The target is a SiaC family regulatory phosphoprotein domain-containing protein from Pseudomonadota.

Target sequence: MEKFYLAATNNTPEVDFDFPQRRLSLKGESYPESAAAFYGDILTKTNAFLDTLDQEKIDVSIQLLYFNSSSTKMLFSFFEMLYQAAEAGNAVRLDWYHDVDDETILEFGLELAEDFPAIEFHAHAVE

Starting nanobody binder, numbered sequentially along the chain: QVQLVESGGGMVQPGGSLRLSCAASGFTVSDNLMSWVRRAPGKGPEWVSVIMRKSGMTSYADSVEGRFTISRDNAKNTLYLQMNSLKPEDTALYYCARDDFSSGDLLGEYWGQGTQVTVSS

Backbone model:
Amino acid sequence: MEKFYLAATNNTPEVDFDFPQRRLSLKGESYPESAAAFYGDILTKTNAFLDTLDQEKIDVSIQLLYFNSSSTKMLFSFFEMLYQAAEAGNAVRLDWYHDVDDETILEFGLELAEDFPAIEFHAHAVE
Amino acid sequence: QVQLVESGGGMVQPGGSLRLSCAASGFTVSDNLMSWVRRAPGKGPEWVSVIMRKSGMTSYADSVEGRFTISRDNAKNTLYLQMNSLKPEDTALYYCARDDFSSGDLLGEYWGQGTQVTVSS
């Protein structure tokens, strides 16, 4: 699969999905007017990519400074995809970045990760 | 065989409450990402609420946050939506759904027939 890149906007994060290198990155703020319109194709491509993997390593980086409730639904779906890939034998590492002063984002990531123990989850505070 | 059966809809005045139920068979509700989706007259489907499998983490559309509560009873394999402080704009056909992850629409894989909620003065 080819690399997939979308530049950040005021309302949507940078999407840097380097499928050839098995590195997936979301960075910025997520307030899309329509989460389905923004994330739908992204999630479809990601699912197709993960289905091609056989005992590979996948590195995921999520640095969302803020996200709205519809982006939360996207995150639930994204973690489910990654978890299925991990259960199928792939090594899935997820780095979750949060502002050092934002315990809400940290706690959200930690609570979400509890449902997906096969994902290697690491939280990182950033200043 | 997967089935979802919604019930509990009806007519109610603004400010009223309703509790919707979704009886599931053919799969275990608590093992899946489950959602409520609604379709207002003349509009496409709108995601309303979601409950995460095992942990039961929830999220809500901005339009219903603080008024609606999604929950489940794992012993009955049933999903619920408690709707309080109902407004005319909540008038819609309400469906429960199971997320399939292969769809880009974020609205889930399987829908029942829906249950009608009508809020009018």

All structures and outcomes here are computed predictions, and none is confirmed by experiment.

The first trial makes the mutation Leu33Phe in the binder's CDR1, where leucine rests against target Phe76. The result is a predicted gain, and the mutant becomes the parent sequence. The new ring meets target Phe116, suggesting that a larger, aromatic side chain reaches this hydrophobic patch better.

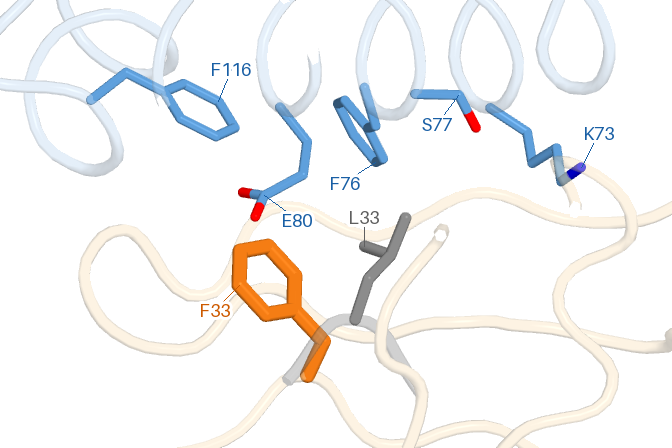
Leu33Phe, with the old side chain in gray, the new one in orange, and target residues including Phe76 and Phe116 in blue. These views use one predicted model apiece and draw its polar contacts as dashes; the text counts only contacts that most of the models share.

Trial 2 combines Phe101Leu, Ser102Thr and Leu106Tyr in CDR3. Phe101 lies against target Phe76, Ser77 and Glu80, Ser102 has no stable partner, and Leu106 grazes target Lys73. Computed binding goes up, and all three mutations join the parent sequence. Leu101 contacts target Lys73, Phe76 and Glu80, and its backbone hydrogen-bonds to Ser77. Since Thr102 only skims the target and Tyr106 makes no lasting contact, a better fit at 101 is plausible, though untested alone.

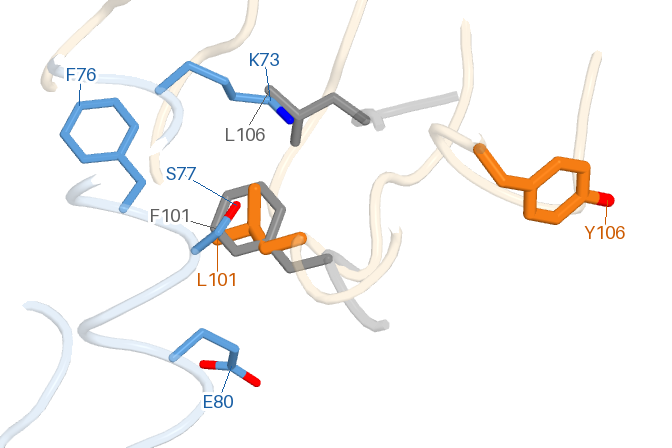
Phe101Leu and Leu106Tyr with target Lys73, Phe76, Ser77 and Glu80.

Trial 3 tests Ser59Arg in CDR2. The serine hydrogen-bonds to target Thr72 and the backbone of Ser69 and Lys73, and touches Lys73 and Phe76. A large predicted loss follows. Arginine lies along target Thr72, Phe76 and Phe108 without those hydrogen bonds, which packing apparently cannot replace.

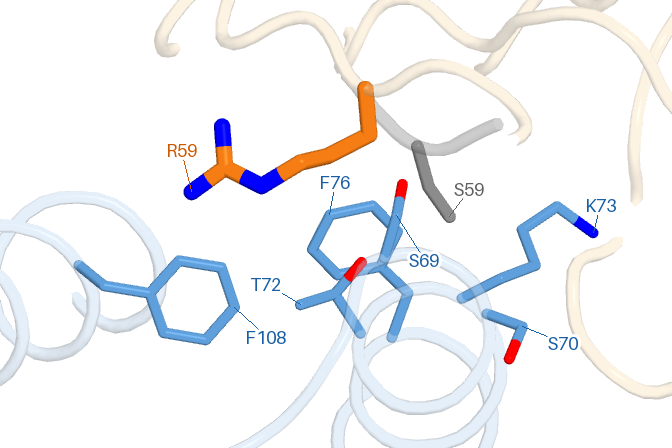
Ser59Arg with target Ser69, Thr72, Phe76 and Phe108.

Met52Trp, Ser59Gly and Thr102Val make up trial 4. In CDR2, Met52 sits against target Phe76, Asp115 and Phe116 and Ser59 supplies its hydrogen bonds, while Thr102 brushes target Glu80, Met81 and Gln84. Computed binding drops sharply. Tryptophan adds contact with target Leu112 and a hydrogen bond to Asp115, but glycine and valine hardly engage, and binder Phe33 loses its partners. Crowding at 52 and missing bonds at 59 could both contribute.

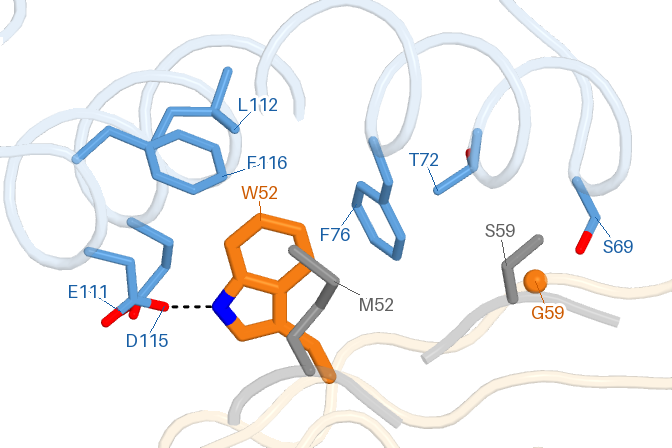
Met52Trp and Ser59Gly with target Ser69, Phe76, Leu112 and Asp115.

Trial 5 introduces Phe33Trp, Met57Phe and Leu101Phe. Phe33 currently touches target Glu80 and Phe116; Met57, in CDR2, covers target Phe76, Phe108, Glu111 and Leu112; and Leu101 meets target Lys73, Phe76 and Glu80. The mutant is predicted to bind far more weakly. It cannot be placed reliably on the target, so excess bulk is only a guess at the cause.

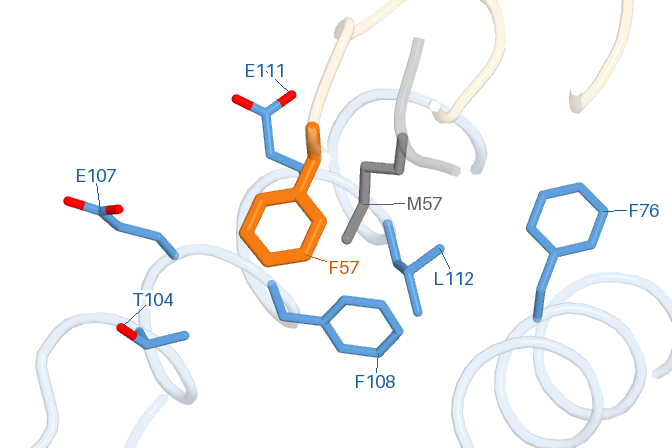
Met57Phe with target Phe76, Phe108, Glu111 and Leu112.

In trial 6, Met52Arg, Ser59Ile and Thr102Leu replace the methionine beside target Phe116, the serine bonded to the target backbone and the threonine near target Met81. The predicted loss is large. Arg52 forms salt bridges with target Glu80 and Asp115, and Leu102 settles against target Met81, but Ile59 retains only target Phe76. The new charge pairs seem unable to offset the lost hydrogen bonds, including those from binder Ser55 and Asp62.

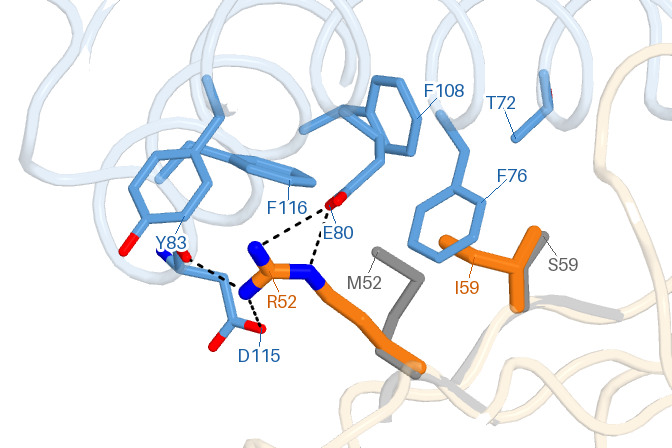
Met52Arg and Ser59Ile near target Phe76, Glu80 and Asp115, with the old binder overlaid on the new pose.

Trial 7, Ser59Trp, changes only the serine bonded to target Ser69, Thr72 and Lys73. Computed binding falls steeply. Tryptophan packs broadly and still hydrogen-bonds to Ser69, but not to the other two, and binder Asp62 and Glu65 lose their contacts. The ring probably needs more room than this site offers.

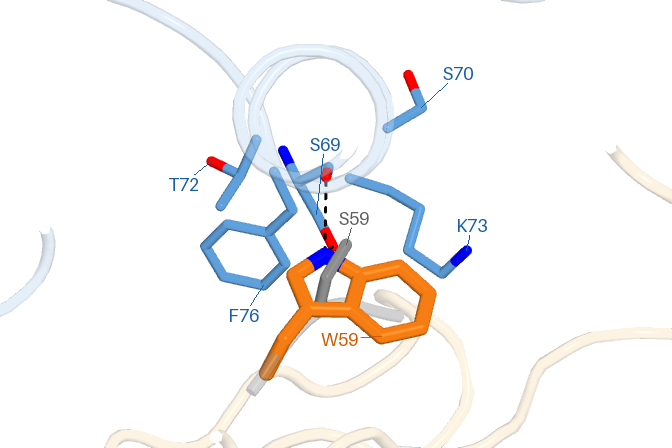
Ser59Trp with target Ser69, Thr72, Lys73 and Phe76.

With Phe33Ile, trial 8 replaces the ring lying against target Glu80 and Phe116. This design is predicted to bind more weakly. Isoleucine just grazes Glu80 and, like the original leucine, appears too short to reach Phe116.

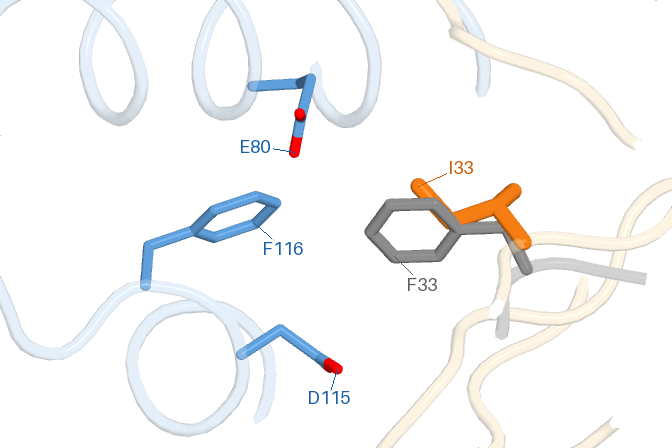
Phe33Ile with target Glu80, Asp115 and Phe116.

Trial 9 pairs Gly56Phe in CDR2 with Asp99Glu in CDR3. The glycine has no consistent target contact, and the aspartate forms a salt bridge with target Lys73. Computed binding goes down. Phe56 finds no partner and Glu99 keeps the bridge. Binder Val50 loses contact with target Lys73, but otherwise the contacts explain little.

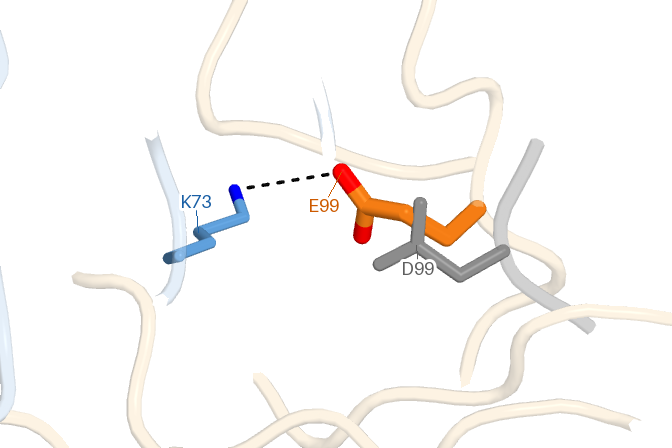
Asp99Glu with target Lys73.

Trial 10 alters CDR2 with Lys54Asn, Ser55Lys and Ser59Tyr. Ser55 and the backbone of Lys54 hydrogen-bond to target Asp115, while Ser59 bonds around target Thr72. The outcome is a large predicted loss. Asn54 only brushes target Asp115, Lys55 pairs with target Glu114 instead, and Tyr59 packs without hydrogen bonds. Disturbing two polar anchors likely costs more than the new salt bridge returns.

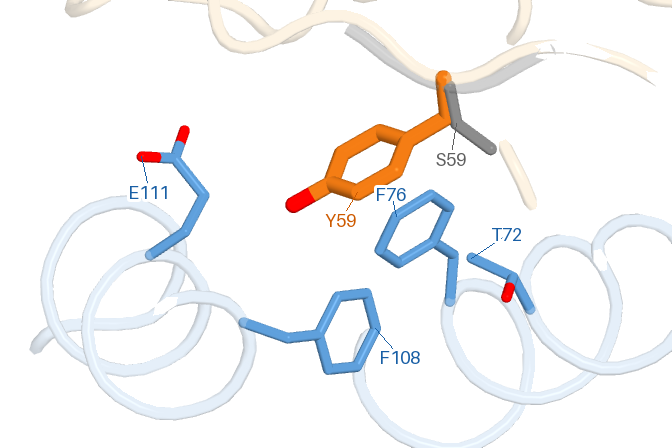
Ser59Tyr near target Thr72, Phe76 and Phe108, with the old binder overlaid on the new pose.

Trial 11 applies Met52Phe to the side chain touching target Phe76, Asp115 and Phe116. Much weaker binding is predicted. The ring keeps those partners and adds Leu112, yet binder Arg53 loses its hydrogen bond to the target's Asp115 backbone. A rigid ring here may gain contact at its neighbor's expense.

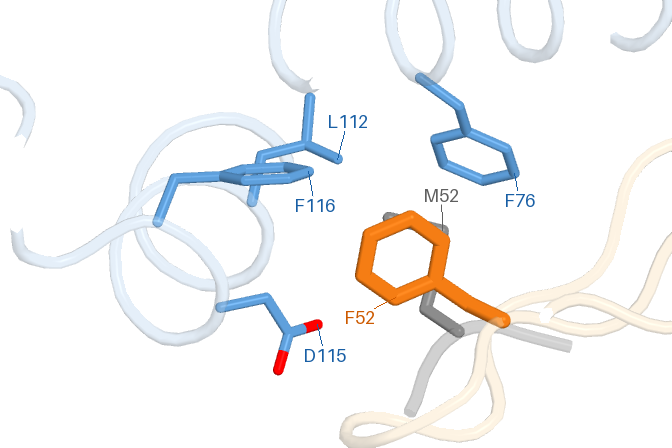
Met52Phe with target Phe76, Leu112, Asp115 and Phe116.

Ser59Glu, in trial 12, puts an acid in place of the serine bonded to target Ser69, Thr72 and Lys73. Computed binding goes down substantially. Glutamate touches target Ser69, Thr72 and Phe76 but forms no hydrogen bonds. With both charges now disfavored here, size and bonding geometry look more important than charge.

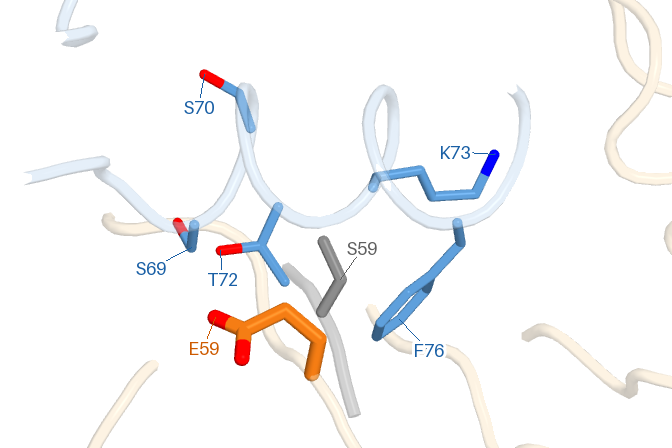
Ser59Glu with target Ser69, Thr72, Lys73 and Phe76.

Trial 13 tests Ser59Tyr alone, replacing the same hydrogen-bonded serine. There is a predicted loss, milder than for the other substitutions here. Tyrosine leans on target Phe76 and Phe108, and this aromatic packing may partly compensate for the missing bonds.

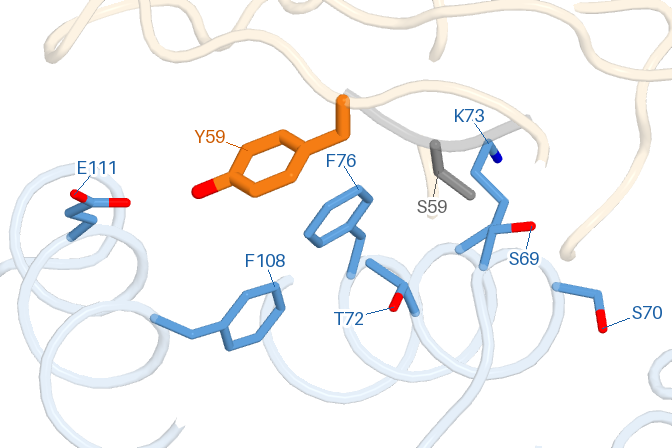
Ser59Tyr with target Thr72, Phe76 and Phe108.

In trial 14, Ser55Tyr and Ser59His replace the serines that bond to target Asp115 and the region around Thr72, respectively. The design is predicted to bind much more weakly. No dependable arrangement of the complex emerges, so disruption of both anchors remains a conjecture.

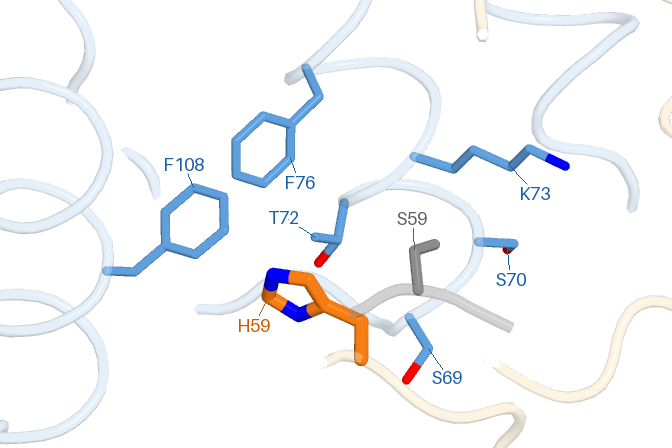
Ser59His with target Ser69, Thr72, Lys73 and Phe76.

Trial 15 combines Met52Ser and Met57Leu. The first methionine touches target Phe76, Asp115 and Phe116, and the second touches target Phe76, Phe108, Glu111 and Leu112. The mutant is predicted to bind more tightly and becomes the parent sequence. Ser52 hydrogen-bonds to target Asp115, Leu57 keeps the methionine's partners, and binder Phe33 trades target Glu80 for Phe76 and Asp115. A smaller residue at 52 may let that ring settle in, although neither mutation is tested separately.

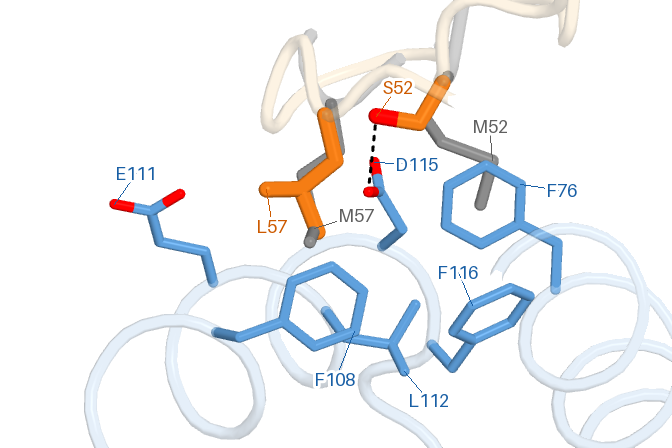
Met52Ser and Met57Leu with target Phe76, Phe108, Leu112 and Asp115.

Trial 16 makes Phe33Trp, Val50Tyr and Thr102Leu. Phe33 contacts target Phe76, Asp115 and Phe116, framework Val50 contacts target Lys73 and Phe76, and Thr102 skims target Glu80, Met81 and Gln84. A large predicted loss results. Both new rings keep the old partners and Leu102 rests on target Glu80 and Met81, but binder Ser59 loses its hold on target Lys73. The added bulk may push that serine out of position.

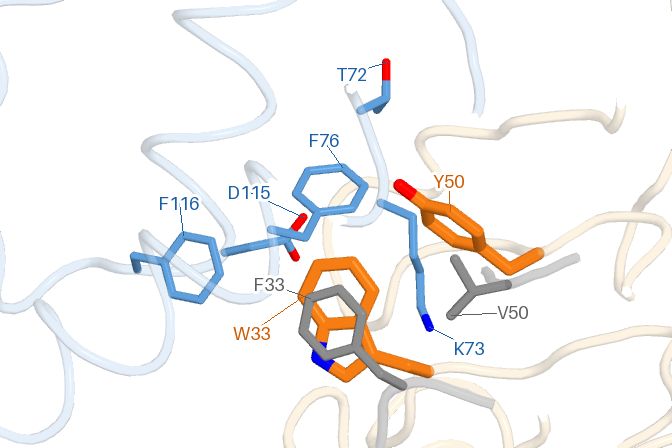
Phe33Trp and Val50Tyr with target Lys73, Phe76, Asp115 and Phe116.

Trial 17 brings Arg53Asp, Ser55Gly and Tyr106Glu. In CDR2, Arg53 forms a salt bridge with target Glu80 and, like Ser55, hydrogen-bonds to target Asp115. Tyr106 now touches target Ala36 and Lys73 and bonds to the backbone of Ser70. Computed binding falls sharply. Asp53 puts negative charge beside target Asp115, while Gly55 and Glu106 have no stable partners. Repulsion and lost contacts probably both contribute.

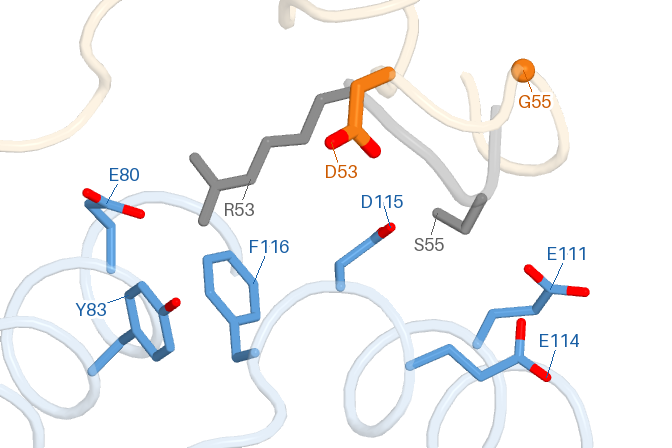
Arg53Asp and Ser55Gly with target Glu80, Glu111 and Asp115.

The best design comes from trial 15 and carries Leu33Phe, Met52Ser, Met57Leu, Phe101Leu, Ser102Thr and Leu106Tyr. It is predicted to bind far more tightly than the starting nanobody, with a confidently modelled interface.

Final sequence: QVQLVESGGGMVQPGGSLRLSCAASGFTVSDNFMSWVRRAPGKGPEWVSVISRKSGLTSYADSVEGRFTISRDNAKNTLYLQMNSLKPEDTALYYCARDDLTSGDYLGEYWGQGTQVTVSS

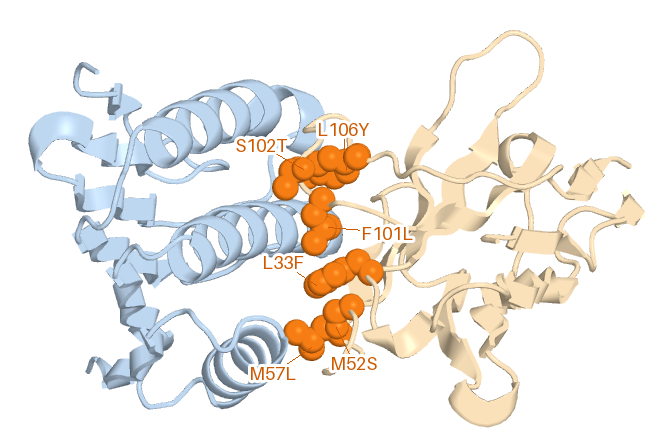
The final complex, with the target in pale blue, the binder in pale orange and the mutated side chains as orange spheres.

The predictions favor a binder that surrounds target Phe76 and nearby Phe108, Leu112 and Phe116 with moderately sized hydrophobic side chains: Phe33, Val50, Leu57 and Leu101. Polar anchors flank this patch. Binder Ser59 bonds to the target backbone at Ser69 and Lys73, supported by framework contacts with target Ser69 and Ser70. Binder Ser52 and Ser55 offer small hydroxyl groups to target Asp115, while binder Arg53 and Asp99 pair with target Glu80 and Lys73, respectively.

The predictions disfavor replacing binder Ser59, using leucine or isoleucine at 33, or placing a ring at 52. Combined mutations also argue, less directly, against tryptophan at 33, aromatics at 50 or 57, and an acid at 53. Extra packing is seldom expected to help when it costs the hydrogen bonds already in place.